The target was a DUF3168 domain-containing protein from Hyphomicrobiales. The site was a largely helical surface, rich in small nonpolar side chains and bordered by a loop carrying charged residues.

Target sequence: MADPVFELQGAIITRLRATPAVTALVPAERIRDIPNATWTNVDYISVGPSNFMPDDYDCVDGGEVMIQFDCWSVTGLATVRAIADALRVATRDWVPALATNRVVSFSHWRTDYIRNPPINQASVRFTAIIDAI

The starting binder was a 122-residue nanobody: QVQLQESGGGLVQAGGSLRLSCAASGNIFNIYYMGWYRQAPGKEREFVAGIFAYGITVYADSVKGRFTISRDNAKNTVYLQMNSLKPEDTAVYYCAVDRITDDGDSPAEHYWGQGTQVTVSS

The predicted pose of the binder on its target:
Amino acid sequence: MADPVFELQGAIITRLRATPAVTALVPAERIRDIPNATWTNVDYISVGPSNFMPDDYDCVDGGEVMIQFDCWSVTGLATVRAIADALRVATRDWVPALATNRVVSFSHWRTDYIRNPPINQASVRFTAIIDAI
Amino acid sequence: QVQLQESGGGLVQAGGSLRLSCAASGNIFNIYYMGWYRQAPGKEREFVAGIFAYGITVYADSVKGRFTISRDNAKNTVYLQMNSLKPEDTAVYYCAVDRITDDGDSPAEHYWGQGTQVTVSS
Repeated sequence: MADPVFELQGAIITRLRATPAVTALVPAERIRDIPNATWTNVDYISVGPSNFMPDDYDCVDGGEVMIQFDCWSVTGLATVRAIADALRVATRDWVPALATNRVVSFSHWRTDYIRNPPINQASVRFTAIIDAI
Repeated sequence: QVQLQESGGGLVQAGGSLRLSCAASGNIFNIYYMGWYRQAPGKEREFVAGIFAYGITVYADSVKGRFTISRDNAKNTVYLQMNSLKPEDTAVYYCAVDRITDDGDSPAEHYWGQGTQVTVSS
């Protein structure tokens, strides 16, 4: 059974890259785990911190995932808000299908907007419940 | 289901203009985003222009100042006014729509048109 955080990360990236509203704001090649070091004046989406909290109370395998996606914009705060909103809409009511893990639920949990001139940041956090198979 | 019909493509000389239309029909409530993409032979599909329900428009750098996107909500139609056309603008132009479902039980849906050819001769 593969790491549920890694599988969930990949499923989210795939969905974002396939969503027209997202790719209007951030091209698919700028939606990835680790940003390209040469991206100095472009808008992009990268993977932020994550965790997995196992439910070992009664069960061996299930748990809760938190995963963060970071939206970055040099254009302005309104642009980074639009990117974060597009992420939230793209994933609304969506339950990822993973290769080796079963997702019971998946939802947007929180978005934080961070002023860090000259770049603007939104941290978009999701939670998922992973079922033991 | 949403059906998309593009029109307005054709052959035009460099420096000319065309206006593309994309009419959405079917389940058209809660359309969140409408946009235009293009694909030239041997290239990947690229973003051209988009308009969000909340009024923000976005343009690719290569078309800023030459192309204008607009939306007629009464007709559920998005338009792309293309001015000062260049041979580099030659491509199949596709309309795309993102729709939010109205009951919160289904994921957002993405729809693509069949495309309309734009050819700009020198």

Nothing was assayed; every structure and every effect on binding was predicted by a model. Numbering is sequential along each chain and follows no antibody scheme.

The starting binder gathered around target Pro20 and Ala21. Its Tyr33 covered both, Tyr37, Ala96, Asp98, His110 and Trp112 surrounded the proline, and Phe47 and Phe52 lay against target Ala24 and Leu25, respectively. Binder Tyr32 reached across to target Asp85 and Val89, while CDR3 extended to target Arg15 and Trp94. Each mutant was built on, and compared with, the best design so far, called the reference.

In comparison to the reference, the binder carrying D105G showed essentially no change in predicted affinity. Aspartate and glycine alike only grazed target Asp93, suggesting that this CDR3 side chain contributed little. The mutation was not kept.

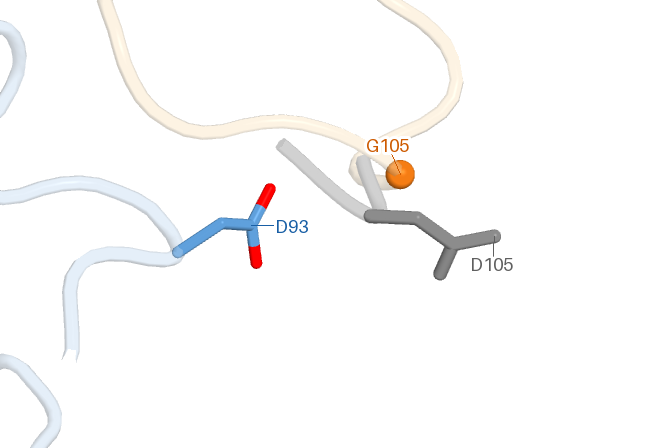
D105G beside target Asp93, with the old side chain in gray, the new in orange and the target's residues in blue. Only one of the repeated predictions is pictured each time, with dashes for its possible hydrogen bonds; a bond that most other predictions lack is treated as absent in the text.

Y33R greatly weakened predicted binding. In CDR1, Tyr33 had rested on target Pro20, Ala21 and Ala24, and with arginine the binder could no longer be placed reliably. That nonpolar patch probably offered nothing to compensate for burying a charge.

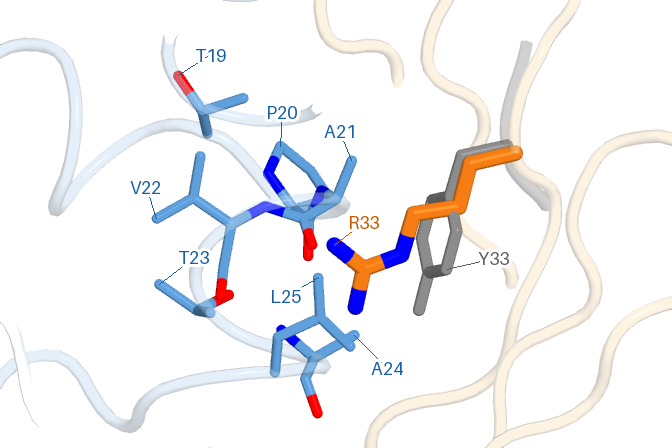
Y33R laid onto the reference pose, with target residues Thr19 through Leu25.

Introduced into this binder, P107G was a large setback for modelled binding. The CDR3 proline had leaned against target Trp94, and the mutant had no convincing bound arrangement. In this sequence, glycine may have removed that packing and loosened the loop with nothing gained in return.

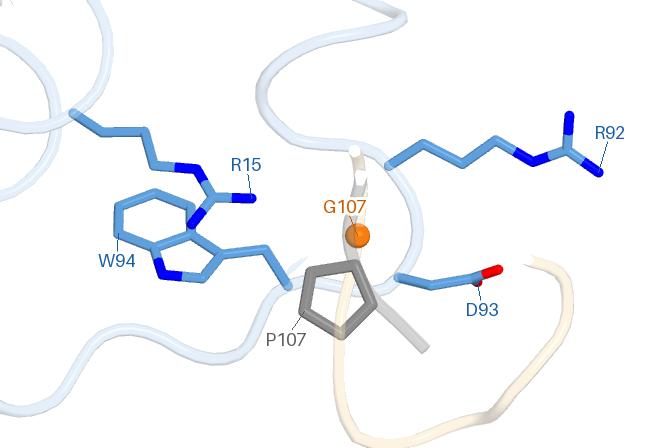
P107G with target Arg15, Arg92, Asp93 and Trp94.

The D98G mutant, set against the reference, was predicted to be a far weaker binder. Asp98 in CDR3 had contacted target Pro20 and hydrogen-bonded to the backbone of Ala21. Glycine has no side chain for either job, which plausibly explains why no well-defined complex emerged.

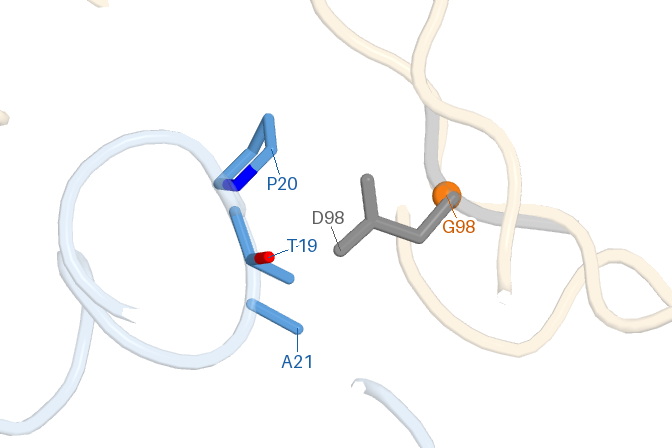
D98G laid onto the reference pose, with target Thr19, Pro20 and Ala21.

The binder carrying Y32Q showed a large loss of computed affinity relative to the reference. Tyr32 in CDR1 had packed against target Ala21 and Val89 while hydrogen-bonding to Asp85; the mutant's placement was uncertain. Glutamine can form hydrogen bonds too, but presumably lacked the ring's reach and broad surface.

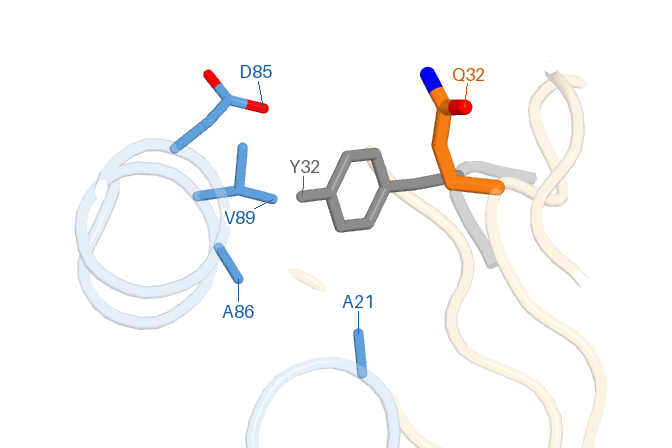
Y32Q with target Ala21, Asp85, Ala86 and Val89.

I56F greatly strengthened predicted binding. Ile56 in CDR2 had made no consistent contact, whereas phenylalanine settled onto target Ala78 and Ala82. Alanines leave a helix face flat and nonpolar, and the longer aromatic side chain apparently reached far enough to use it. This mutant replaced the starting binder as the reference.

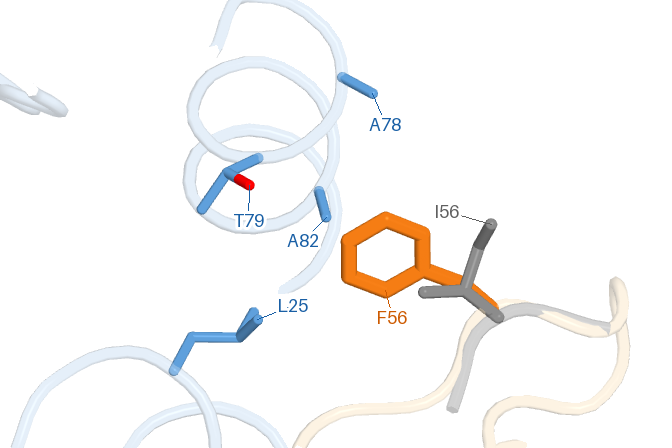
I56F with target Leu25, Ala78, Thr79 and Ala82.

Introduced together, Y33R/Y54L/D98P/P107D were a severe setback for predicted binding and left no dependable pose. Binder Tyr54 had only brushed target Ala82 and Asp85, but the other positions had packed around target Pro20 or on Trp94. Y33R had been damaging alone and may have sufficed, although the contributions could not be separated.

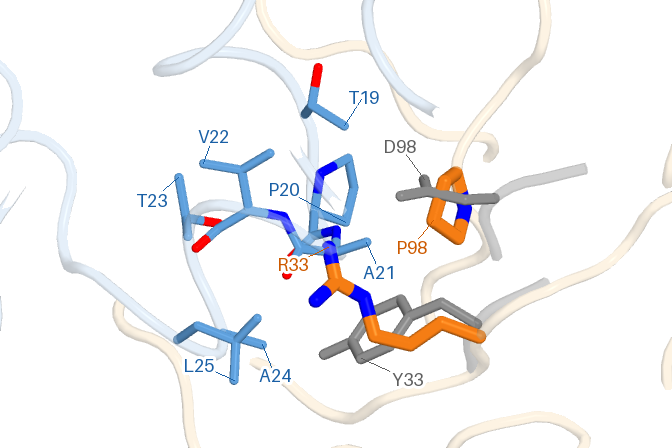
Y33R and D98P laid onto the reference pose, with target residues Thr19 through Leu25.

The Y32F/Y33S/F52W/F56L mutant was modelled as a far weaker binder than the reference. It removed the hydroxyl that bonded to target Asp85, the ring over Pro20 and the ring on Ala78 and Ala82, while enlarging the side chain against Ala21 and Leu25. No reliable complex remained to show which mattered most.

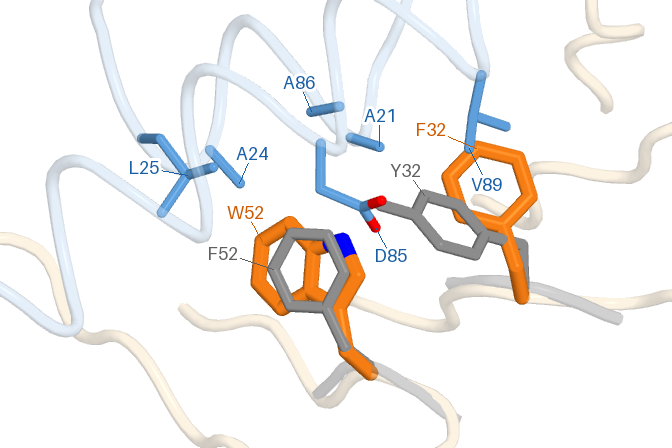
Y32F and F52W laid onto the reference pose, with target Ala21, Ala24, Leu25, Asp85, Ala86 and Val89.

Compared with the reference, the binder carrying Y32R/F52W/D105E/P107I showed a steep fall in predicted affinity. Arginine might seem a natural partner for target Asp85, but the tyrosine it replaced had also lain on nonpolar Ala21, Ala86 and Val89. Side chains facing target Leu25 and Trp94 changed too, and with the pose unresolved, no single mutation could be blamed.

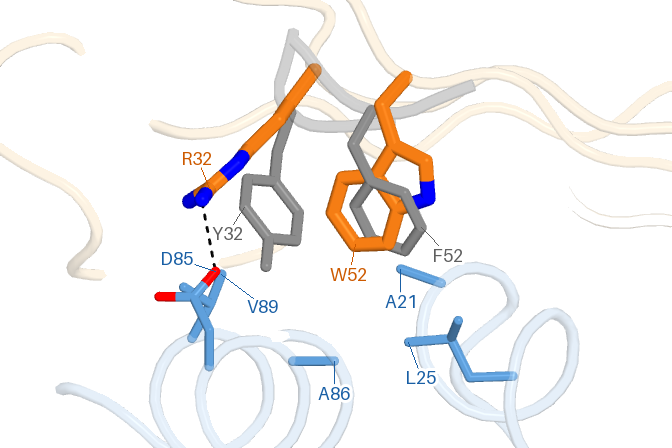
Y32R and F52W with target Ala21, Leu25, Asp85, Ala86 and Val89.

Y32L/F52L/D105G/S106N sharply weakened modelled binding, leaving the binder's position in doubt. Its residues 105 and 106 had scarcely met the target, so the likelier cause was exchanging the rings around target Ala21 for leucines, which are hydrophobic but shorter, branched and without a hydroxyl for Asp85.

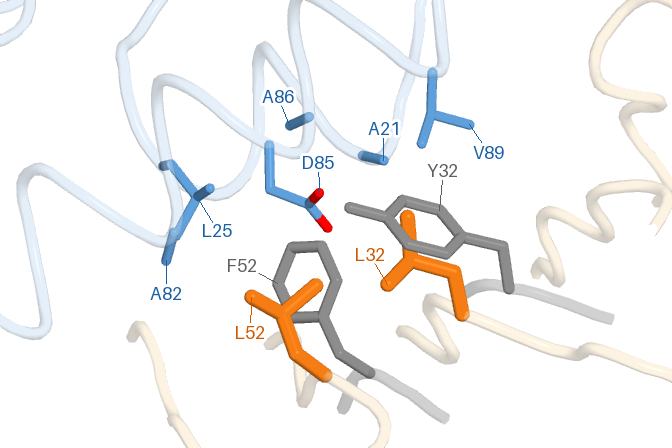
Y32L and F52L with target Ala21, Leu25, Ala82, Asp85, Ala86 and Val89.

Introduced into the reference, A108L was an improvement for predicted binding. This CDR3 position traded a backbone hydrogen bond to target Arg15 for packing on Val89, a good hydrophobic match for leucine. Binder Val58 gained contact with target Ala24, while binder Tyr37 and Ala96 lost their packing on target Pro20, as did binder Ile100 on target Arg92. The gains apparently outweighed the losses, and A108L was carried forward.

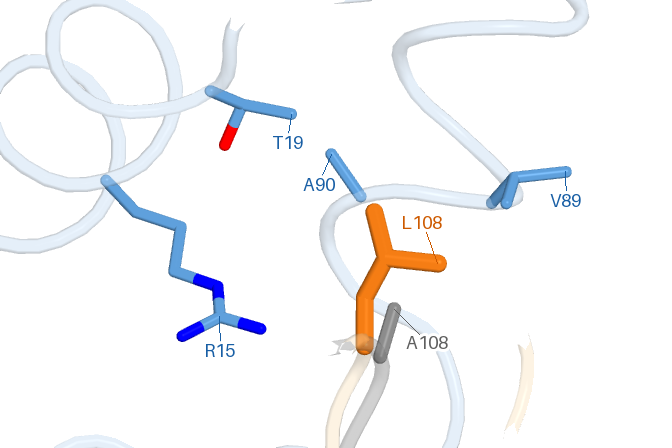
A108L with target Arg15, Thr19, Val89 and Ala90.

The Y32I mutant, set against this new reference, was a far weaker binder in the model and had no trustworthy pose. By now binder Tyr32 also hydrogen-bonded to the backbone of target Ala86. With both glutamine and isoleucine faring badly, the position seemed to need a long ring, a polar tip, or both.

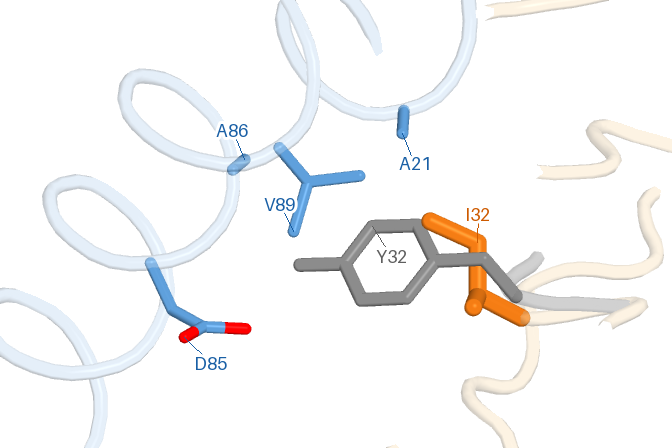
Y32I laid onto the reference pose, with target Ala21, Asp85, Ala86 and Val89.

In comparison to the reference, the binder carrying Y33F/A53D/S106N/P107G showed a gain in predicted affinity. Its Phe33 preserved the packing on target Pro20, Ala21 and Ala24, and position 53 still made no lasting contact. Where binder Ser106 had only skimmed the target loop, asparagine hydrogen-bonded to target Arg15 and paired backbones with Asp93. Binder Gly107 gave up packing on target Trp94 but formed backbone hydrogen bonds to Arg92. In the framework, Tyr37 regained its packing on target Pro20 and bonded to Thr23 and the Ala24 backbone, while binder Phe56 lost a contact with target Leu25.

P107G had been very costly alone, so its effect evidently depended on context, perhaps because the altered loop could now lie along the target backbone. No mutation could be credited separately, and all four entered the reference.

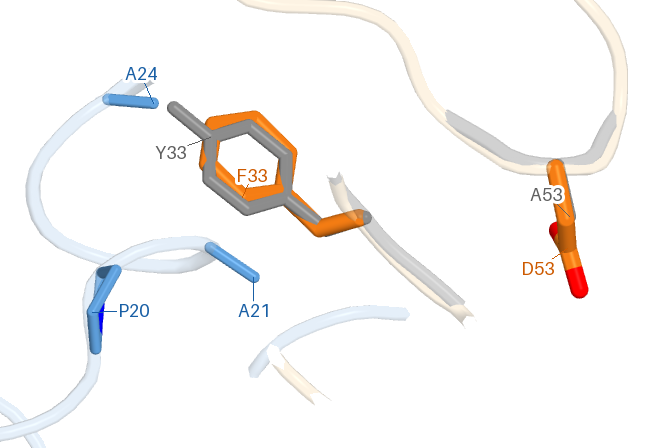
Y33F and A53D with target Pro20, Ala21 and Ala24.

L108K weakened predicted binding. Binder Leu108 had sat on target Val89 and Ala90, whereas lysine found no stable partner, probably because its charge suited that patch poorly. Hydrogen bonds from binder Thr101 and Asn106 also disappeared, suggesting that leucine had helped seat CDR3.

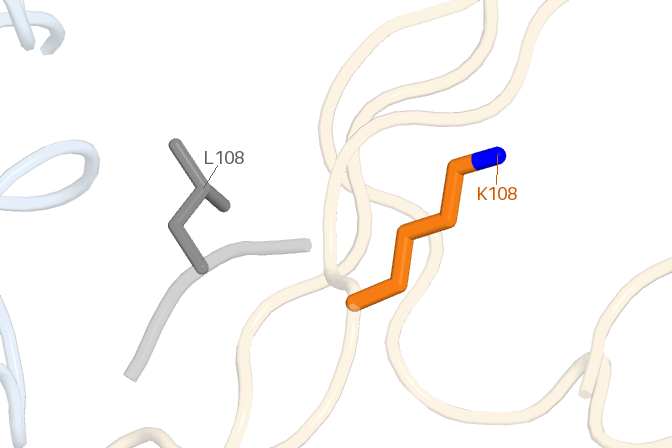
L108K with the old binder laid onto the new pose and no target residue close enough to be drawn.

Introduced together, I28T/F33Y/D53S/D105G were about neutral for modelled binding and were not retained. Binder positions 28 and 53 made no regular contact, and tyrosine at 33 packed as phenylalanine had. Binder Gly105 paired backbones with target Asp93, and binder Phe56 regained target Leu25. These gains may have been offset as binder Asp102 approached the like charge of target Asp93 and binder Tyr37 lost hold of target Pro20 and Thr23.

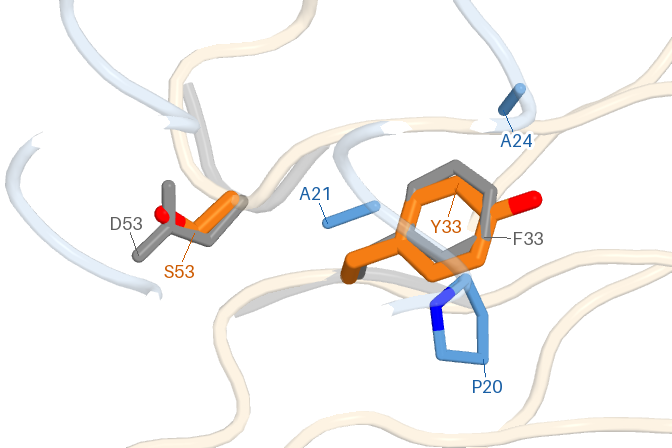
F33Y and D53S with target Pro20, Ala21 and Ala24.

The D105Y mutant, set against the reference, was predicted to be a roughly equivalent binder. Like aspartate, tyrosine made only glancing contact with target Asp93, Trp94 and Val95, so the ring apparently found no useful surface. The reference stood.

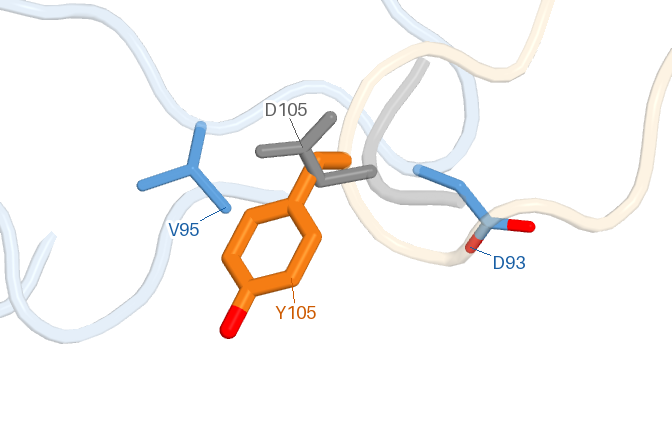
D105Y with target Asp93 and Val95.

The best design overall carried Y33F/A53D/I56F/S106N/P107G/A108L. It had a confidently modelled interface and was predicted to bind far better than the starting nanobody.

Final sequence: QVQLQESGGGLVQAGGSLRLSCAASGNIFNIYFMGWYRQAPGKEREFVAGIFDYGFTVYADSVKGRFTISRDNAKNTVYLQMNSLKPEDTAVYYCAVDRITDDGDNGLEHYWGQGTQVTVSS

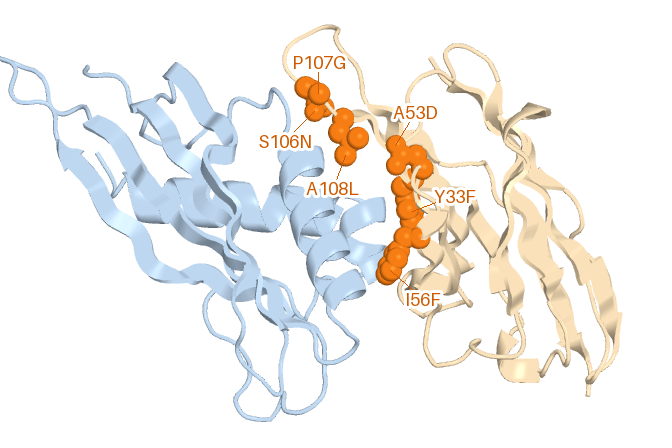
The whole final complex, with the target in pale blue, the binder in pale orange and side chains that differ from the start as orange spheres.

Against this target, the predictions favored covering small nonpolar helix residues with larger hydrophobic side chains. On the binder, that meant tyrosine or phenylalanine at 33 over target Pro20, Ala21 and Ala24, phenylalanine at 56 on target Ala78, Thr79 and Ala82, and leucine at 108 on target Val89 and Ala90. They also favored keeping binder Tyr32 and Asp98, which combined packing with hydrogen bonds. Binder Phe52 and framework Tyr37, Phe47 and Trp112 extended that surface, though none was tested alone.

Along the target's charged loop, the favored design was polar, with backbone hydrogen bonds from Asn106 and Gly107 and a salt bridge from Asp102 to target Arg92, while binder position 105 tolerated very different residues. The predictions argued against positive charge at binder positions 33 or 108, replacing Tyr32, stripping the side chain from Asp98, and introducing Gly107 without the mutations that accompanied it.